A phenylalanine sat on the face of a helix, flanked by acidic side chains and a short step from a patch of leucines. It was the landmark of the binding site on a response regulatory domain-containing protein from Novosphingobium, the target for a 65-residue helical minibinder. Every structure and binding effect described here came from prediction, and none was measured.

The target sequence, possibly one domain of the full protein: MGQSCCPNDGCRVLVLDDEPLILLDLEFAVEDAGCVPLTALELAEALAIAESEHIVAAILDVSLAHGQTCAPVAKALAERGVPYVLHTGDLDRMDEAVRKLGGVLVPKPTPAAVVVSRALEGVTLRQGA

The starting binder: DSEERREIFTEFVERIVRARKRGKREYREAAKPLAAFFMENEEDGGFSDQEVAIMERIIERIERN

Folding the sequences together gives this model.
Amino acid sequence: MGQSCCPNDGCRVLVLDDEPLILLDLEFAVEDAGCVPLTALELAEALAIAESEHIVAAILDVSLAHGQTCAPVAKALAERGVPYVLHTGDLDRMDEAVRKLGGVLVPKPTPAAVVVSRALEGVTLRQGA
Amino acid sequence: DSEERREIFTEFVERIVRARKRGKREYREAAKPLAAFFMENEEDGGFSDQEVAIMERIIERIERN
Repeated sequence: MGQSCCPNDGCRVLVLDDEPLILLDLEFAVEDAGCVPLTALELAEALAIAESEHIVAAILDVSLAHGQTCAPVAKALAERGVPYVLHTGDLDRMDEAVRKLGGVLVPKPTPAAVVVSRALEGVTLRQGA
Repeated sequence: DSEERREIFTEFVERIVRARKRGKREYREAAKPLAAFFMENEEDGGFSDQEVAIMERIIERIERN
């Protein structure tokens, strides 16, 4: 029910960012929230996690290396009903495919604890009575 | 030079991120060299406030565990 992410079960949260410092900052924030971070530095890792692991929420960097975006991961999560945050530094120039992903938009820079809180709000709303 | 140090720092952090996936022991092993590098270079390294904060968190977690 509307408590924090599974306090005694270690709910898993996917975090995707190709900048290692941002990823680690978010990883620590997920741990501080009582959850288990599953981190990825690249799209393929994140997609594998999204397809193989039970996760309750995700924080997705929108623009990744080599012109890639988080879109494949967001689609996989949406198909499974997993809420996610789109963590982006360029809200004004997101292409239409990314805009159609849904999810909560959180701009960079935003404190990591706030980003995680936004992601976990999606879990609460889905569980909400 | 400060740009080169930031690249080295980023490589260390990437190693930490990957080591954490393998387990807590490997995290501690990866984090020690990064913490030492950071302390030797913190005034000269051109580290952002976010980078400094992350390093302080890493050091704190090594000592706590």

That phenylalanine was Phe28. The target's Pro20, Leu21, Leu23, Leu24 and Leu41 formed the nonpolar patch, while Asp25, Glu27, Glu31, Asp32 and Glu45 supplied negative charge. The binder met this surface with its first and third helices. A script chose the substitutions, and each candidate was built from and compared with the current lead, initially the starting design.

The first candidate carried p.Ile16Val, in the binder's first helix, where isoleucine rested against the target's Leu24. It outperformed the starting design in silico by a wide margin and became the current lead. Valine kept the Leu24 contact, while the binder's Arg61 lost its salt bridge to Glu31. The smaller side chain may have fitted more comfortably, but the contacts did not explain the gain.

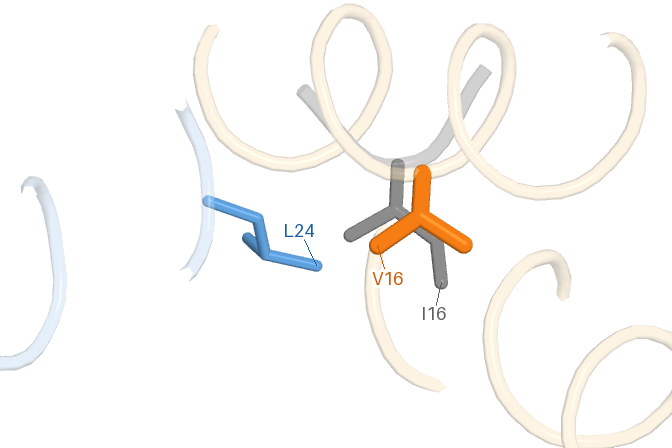
The p.Ile16Val substitution beside Leu24, with the old side chain in gray, the new one in orange and the target in blue. Throughout, dashed lines are the polar contacts of just the one model drawn; some don't hold up in repeat predictions, and the text doesn't count them.

Next, p.Glu14Asp shortened a first-helix side chain that lay against the target's Pro20 and Leu41. In silico, the candidate underperformed badly. Aspartate made no lasting contact with the target, and the binder's Thr10 and Val17 both lost Pro20, with Val17 also leaving Leu41. Glutamate's extra methylene probably provided nonpolar reach that the identical charge could not replace.

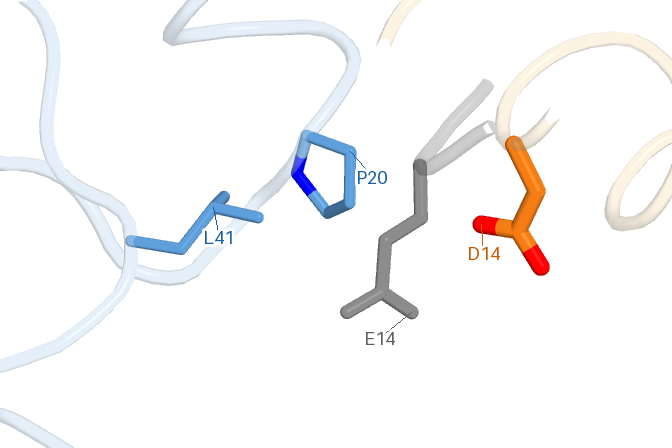
The p.Glu14Asp substitution with the target's Pro20 and Leu41.

The binder's Arg20, changed by p.Arg20Tyr, had leaned on the target's Glu27 and Phe28 and formed salt bridges with Glu27 and Glu31. This candidate heavily underperformed the current lead in silico. The binder shifted, and tyrosine settled against Leu23, Thr39, Ala40 and Leu41, hydrogen bonding to the Thr39 and Ala40 backbone and to Glu45. Those gains apparently could not repay the lost charge pairing and the loosened hold on Pro20 and Leu21.

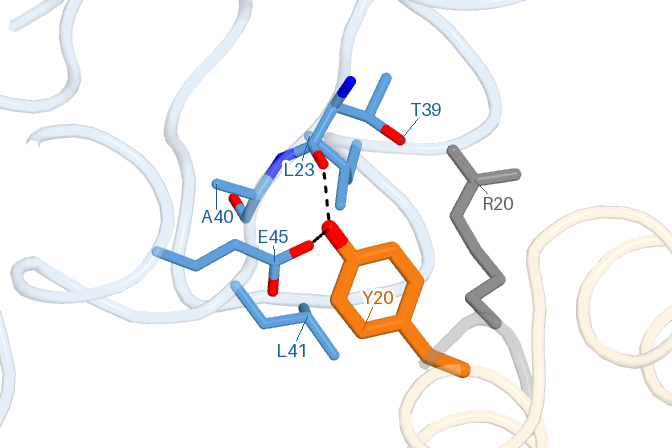
The p.Arg20Tyr substitution with the target's Leu23, Thr39, Ala40, Leu41 and Glu45, the old binder overlaid on the new pose.

In p.Val13Lys/p.Val16Ser/p.Arg61Gln, the outgoing Val13 had touched the target's Pro20 and Leu21, Val16 had touched Leu24, and third-helix Arg61 had met Phe28 and paired with Asp32. The combination underperformed in silico. Lysine retained valine's partners, but serine only grazed Leu24, and glutamine kept Phe28 without the salt bridge. Polar groups on the leucine patch were a plausible cost, though no single change could be blamed.

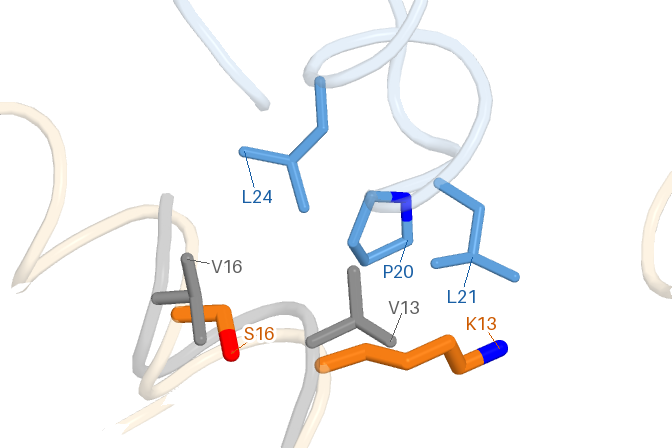
The p.Val13Lys and p.Val16Ser substitutions near the target's Pro20, Leu21 and Leu24.

Another candidate, p.Arg20Gln/p.Arg57Phe/p.Ile58Ala, replaced Arg20 at the target's Glu27, Phe28 and Glu31, along with Arg57, which paired with Asp25, and Ile58, which lay against Leu24 and Phe28. It underperformed sharply in silico. Gln20 merely touched Glu27, while Phe57 and Ala58 both met Phe28. Removing positive charge from an acidic surface and shrinking a hydrophobic side chain could each have contributed.

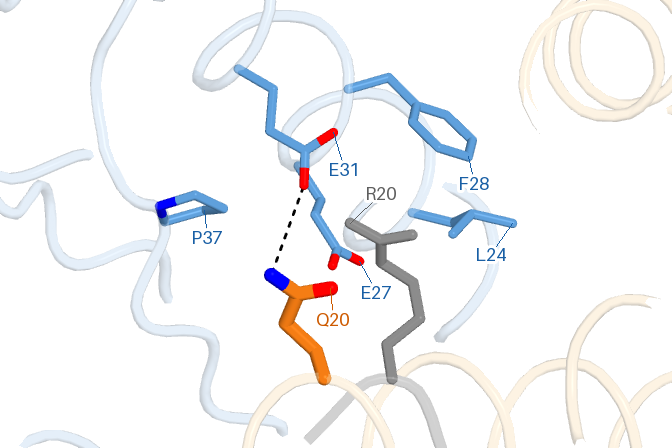
The p.Arg20Gln substitution among the target's Leu24, Glu27, Phe28 and Glu31.

On its own, p.Arg20Ala cut that same arginine, the partner of Glu27, Phe28 and Glu31, down to a methyl group. The result was severe underperformance in silico. Alanine scarcely reached Glu27 and formed no salt bridge. Together with the tyrosine and glutamine results, this suggested that the position needed a long, positively charged side chain.

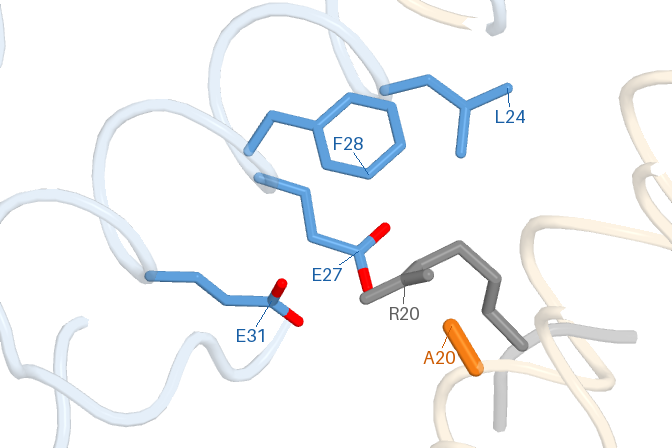
The p.Arg20Ala substitution facing the target's Leu24, Glu27, Phe28 and Glu31.

With p.Val13Thr, a hydroxyl replaced a methyl on the valine touching the target's Pro20 and Leu21. The candidate performed about level with the current lead in silico and was not carried forward. Threonine kept both partners, presumably because its branched shape resembled valine's and the spot tolerated a little polarity.

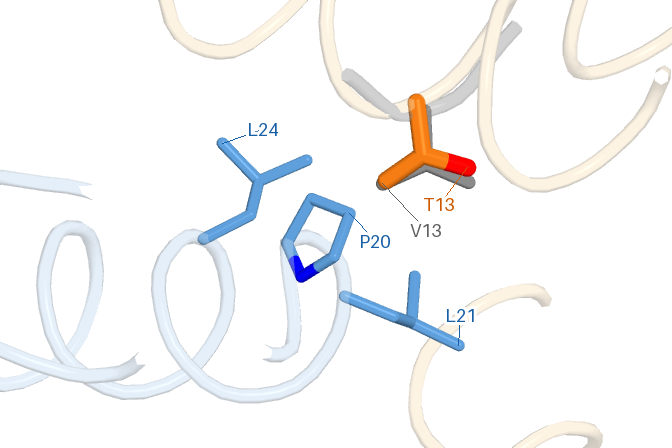
The p.Val13Thr substitution beside the target's Pro20, Leu21 and Leu24.

The substitution p.Glu14Trp put a large aromatic ring where glutamate had met the target's Pro20 and Leu41. It underperformed in silico. Tryptophan reached both residues, but the binder's Lys21 lost its hydrogen bond to the Thr39 backbone, Thr10 left Pro20 and Ile58 left Leu24. Where aspartate had seemed too short, tryptophan was perhaps bulky enough to unsettle its neighbors.

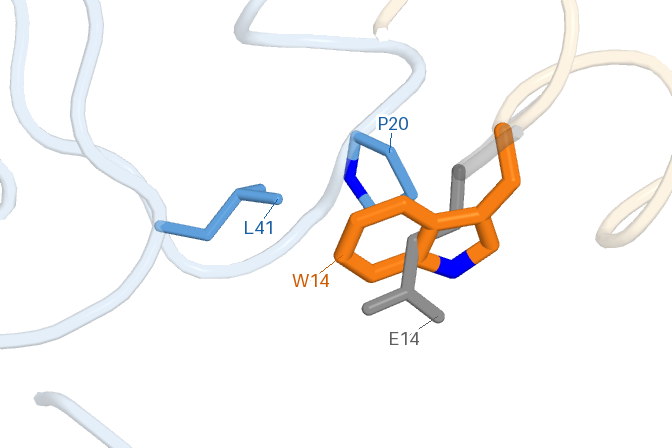
The p.Glu14Trp substitution with the target's Pro20 and Leu41.

Both contacting helices changed in p.Val17Pro/p.Ile54Leu/p.Arg61Lys. Val17 had touched the target's Pro20 and Leu41, Ile54 had touched Leu21 and Asp25, and Arg61 had engaged Phe28 and Asp32. This candidate underperformed drastically in silico, and no reliable bound arrangement emerged. Proline, which lacks the backbone hydrogen a helix needs, was the likeliest suspect, but it was not tested alone.

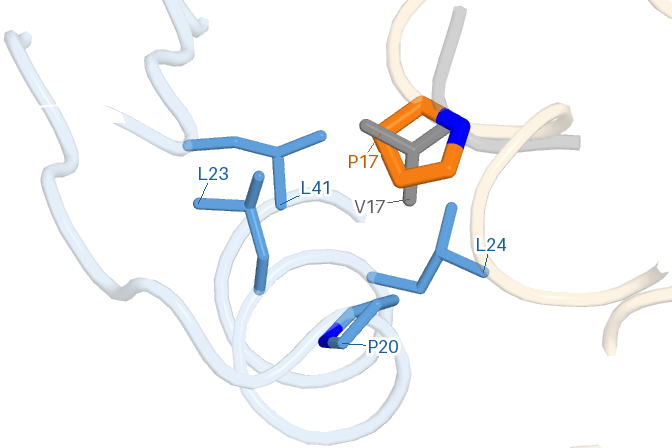
The p.Val17Pro substitution with the target's Pro20, Leu23, Leu24 and Leu41.

Then came p.Glu14Asp/p.Gln50Ala/p.Arg57Lys, altering the glutamate at the target's Pro20 and Leu41, a third-helix glutamine that brushed Pro109, and the arginine paired with Asp25. In silico, it underperformed by a long way. Lys57 preserved the salt bridge and added Phe28, Ala50 had no stable contact, and Asp14 reached only Pro20. Since aspartate had already done poorly alone, it may have accounted for much of the loss.

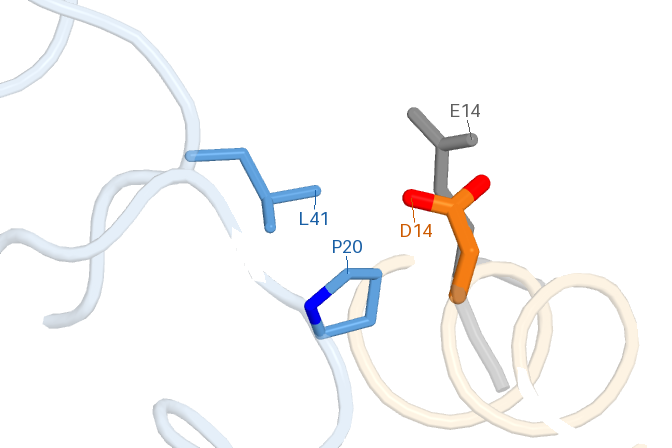
The p.Glu14Asp substitution from this combination, near the target's Pro20 and Leu41.

In the first helix, p.Thr10Val exchanged a hydroxyl for a methyl on a residue touching the target's Pro20. The candidate greatly underperformed in silico. Valine still touched Pro20, and the binder even gained contacts from Val17 to Leu24 and from Arg61 to Glu31. The contacts offered no explanation for the drop.

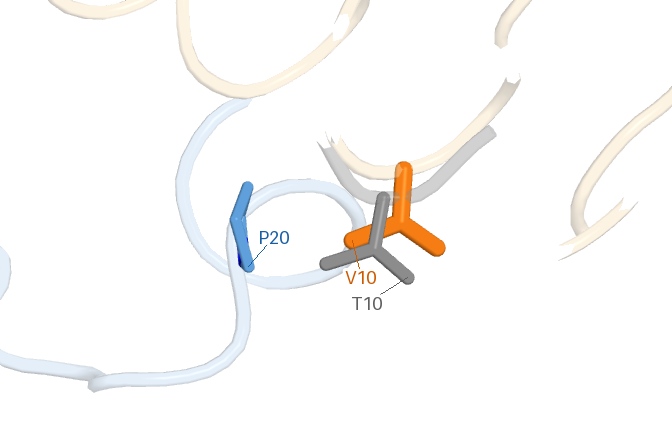
The p.Thr10Val substitution beside the target's Pro20.

The third helix was the site of p.Ile54Phe, where isoleucine sat against the target's Leu21 and Asp25. A large underperformance in silico followed. Phenylalanine kept the same partners, although the binder's Tyr27 lost touch with Phe28. The ring may have been too bulky for the space, but the contacts gave little direct evidence.

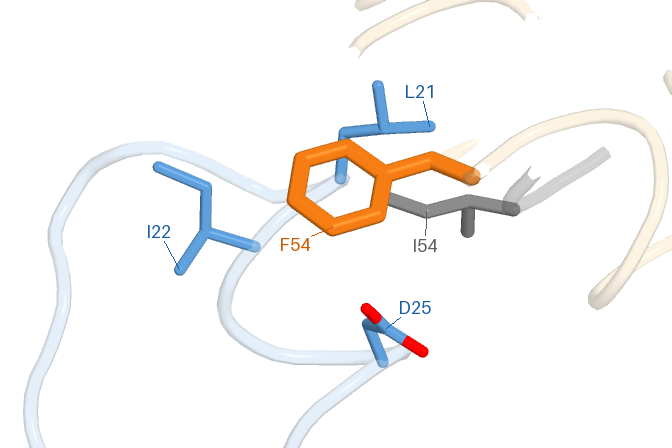
The p.Ile54Phe substitution near the target's Leu21, Ile22 and Asp25.

The candidate p.Arg20Lys/p.Glu42Arg/p.Arg61Gln changed Arg20 at the target's Glu27, Phe28 and Glu31, the binder's second-helix Glu42, which had no regular target contact, and Arg61 at Phe28 and Asp32. It outperformed the current lead in silico and took its place, with all three substitutions carried forward. Lys20 kept the salt bridges to Glu27 and Glu31, Arg42 stayed clear of the target, and Gln61 only skimmed Phe28. Elsewhere, the binder's Val17 gained Leu23, Arg18 gained Leu41, and Gln50 hydrogen bonded to Asp25 as Arg57 let go of it, while Val16 left Leu24. Lysine fitted the apparent need for positive charge at position 20, but the gain belonged to the combination.

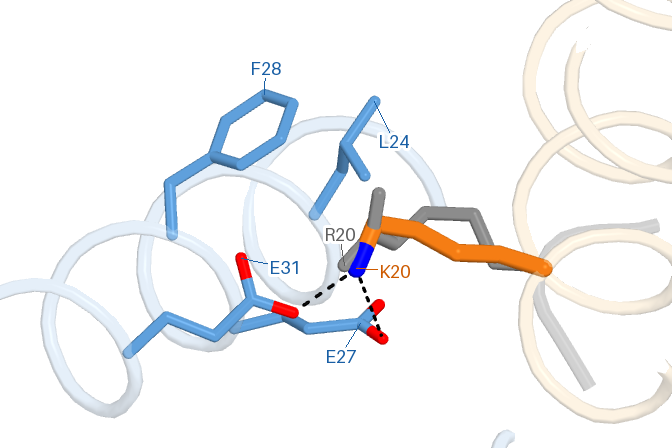
The p.Arg20Lys substitution among the target's Leu24, Glu27, Phe28 and Glu31.

In the new lead, p.Val17Leu enlarged a valine nestled among the target's Pro20, Leu23, Leu24 and Leu41. It underperformed in silico. Leucine lost Leu41, as did the binder's Arg18, and Lys21 gave up both its Thr39 backbone hydrogen bond and its Glu45 salt bridge. The longer side chain probably held this end of the helix away from the target.

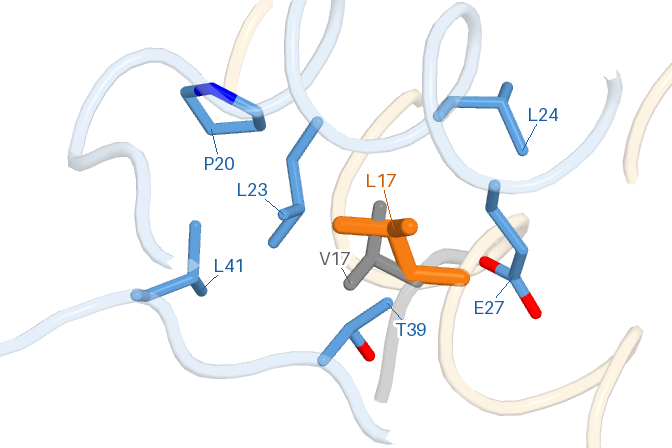
The p.Val17Leu substitution surrounded by the target's Pro20, Leu23, Leu24, Glu27, Thr39 and Leu41.

With p.Tyr27Ser, the binder's second helix gave up a ring that had only lightly touched the target's Phe28. The candidate underperformed steeply in silico. Serine just brushed the target's Glu27, and the binder shifted, with Thr10 leaving Pro20 and both Glu14 and Arg18 leaving Leu41. The tyrosine may have mattered more for supporting the binder's own shape than for direct contact.

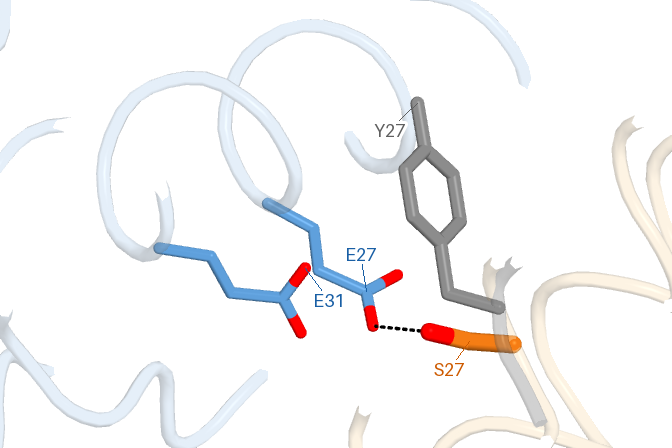
The p.Tyr27Ser substitution with the target's Glu27 and Glu31, the old binder overlaid on the new pose.

In p.Glu51Tyr/p.Ile54Asp/p.Arg57Val, the outgoing Glu51 had touched the target's Leu21, Ile54 had touched Leu21 and Asp25, and Arg57 had by now come to rest on Phe28, paired with Asp32. This third-helix combination underperformed the current lead by a wide margin in silico. Tyr51 kept Leu21 and Val57 kept Phe28, but the salt bridge vanished, and Asp54 left Leu21 and placed negative charge beside Asp25. Repulsion and lost charge pairing were both likely costs, though their shares could not be separated.

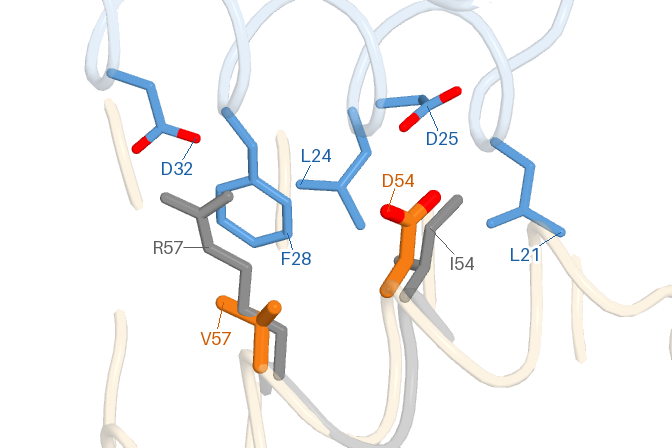
The p.Ile54Asp and p.Arg57Val substitutions facing the target's Leu21, Leu24, Asp25, Phe28 and Asp32.

The best design overall carried p.Ile16Val/p.Arg20Lys/p.Glu42Arg/p.Arg61Gln. It far outperformed the starting design in silico, and its interface was predicted with confidence.

Its sequence: DSEERREIFTEFVERVVRAKKRGKREYREAAKPLAAFFMENREDGGFSDQEVAIMERIIEQIERN

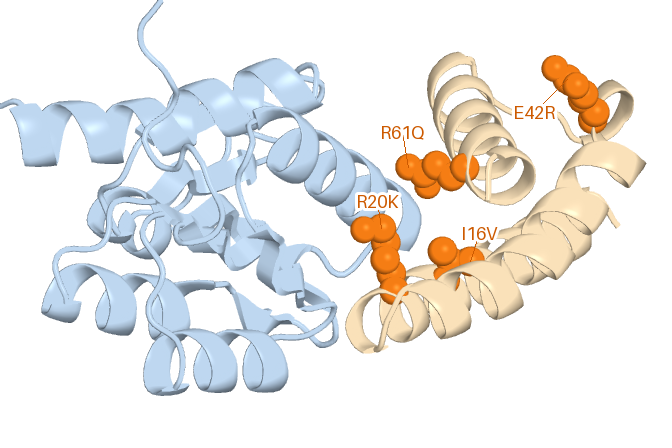
The final complex, with the target in pale blue, the binder in pale orange and the side chains that differ from the start as orange spheres.

Against this target, the predictions favored closely sized side chains over the nonpolar patch. On the binder, that meant Val17 among Pro20, Leu23, Leu24 and Leu41, Glu14 reaching Pro20 and Leu41, and Ile54 at Leu21, supported by Phe9 at Leu21 and Ile58 at Phe28. Valine was preferred to isoleucine at position 16 and threonine to valine at position 10, while position 13 accepted either valine or threonine.

Around the patch, the predictions favored long, positive side chains: lysine or arginine at binder position 20 for Glu27 and Glu31, Lys21 for Glu45 and the Thr39 backbone, and Arg57 for Phe28 and Asp32. They disfavored a neutral residue at position 20, aspartate or tryptophan at 14, extra bulk at 17 or 54, and trimming the binder's Tyr27 to serine. Proline in the first helix and an acid facing the target's Asp25 also looked worth avoiding, although each was seen only alongside other substitutions.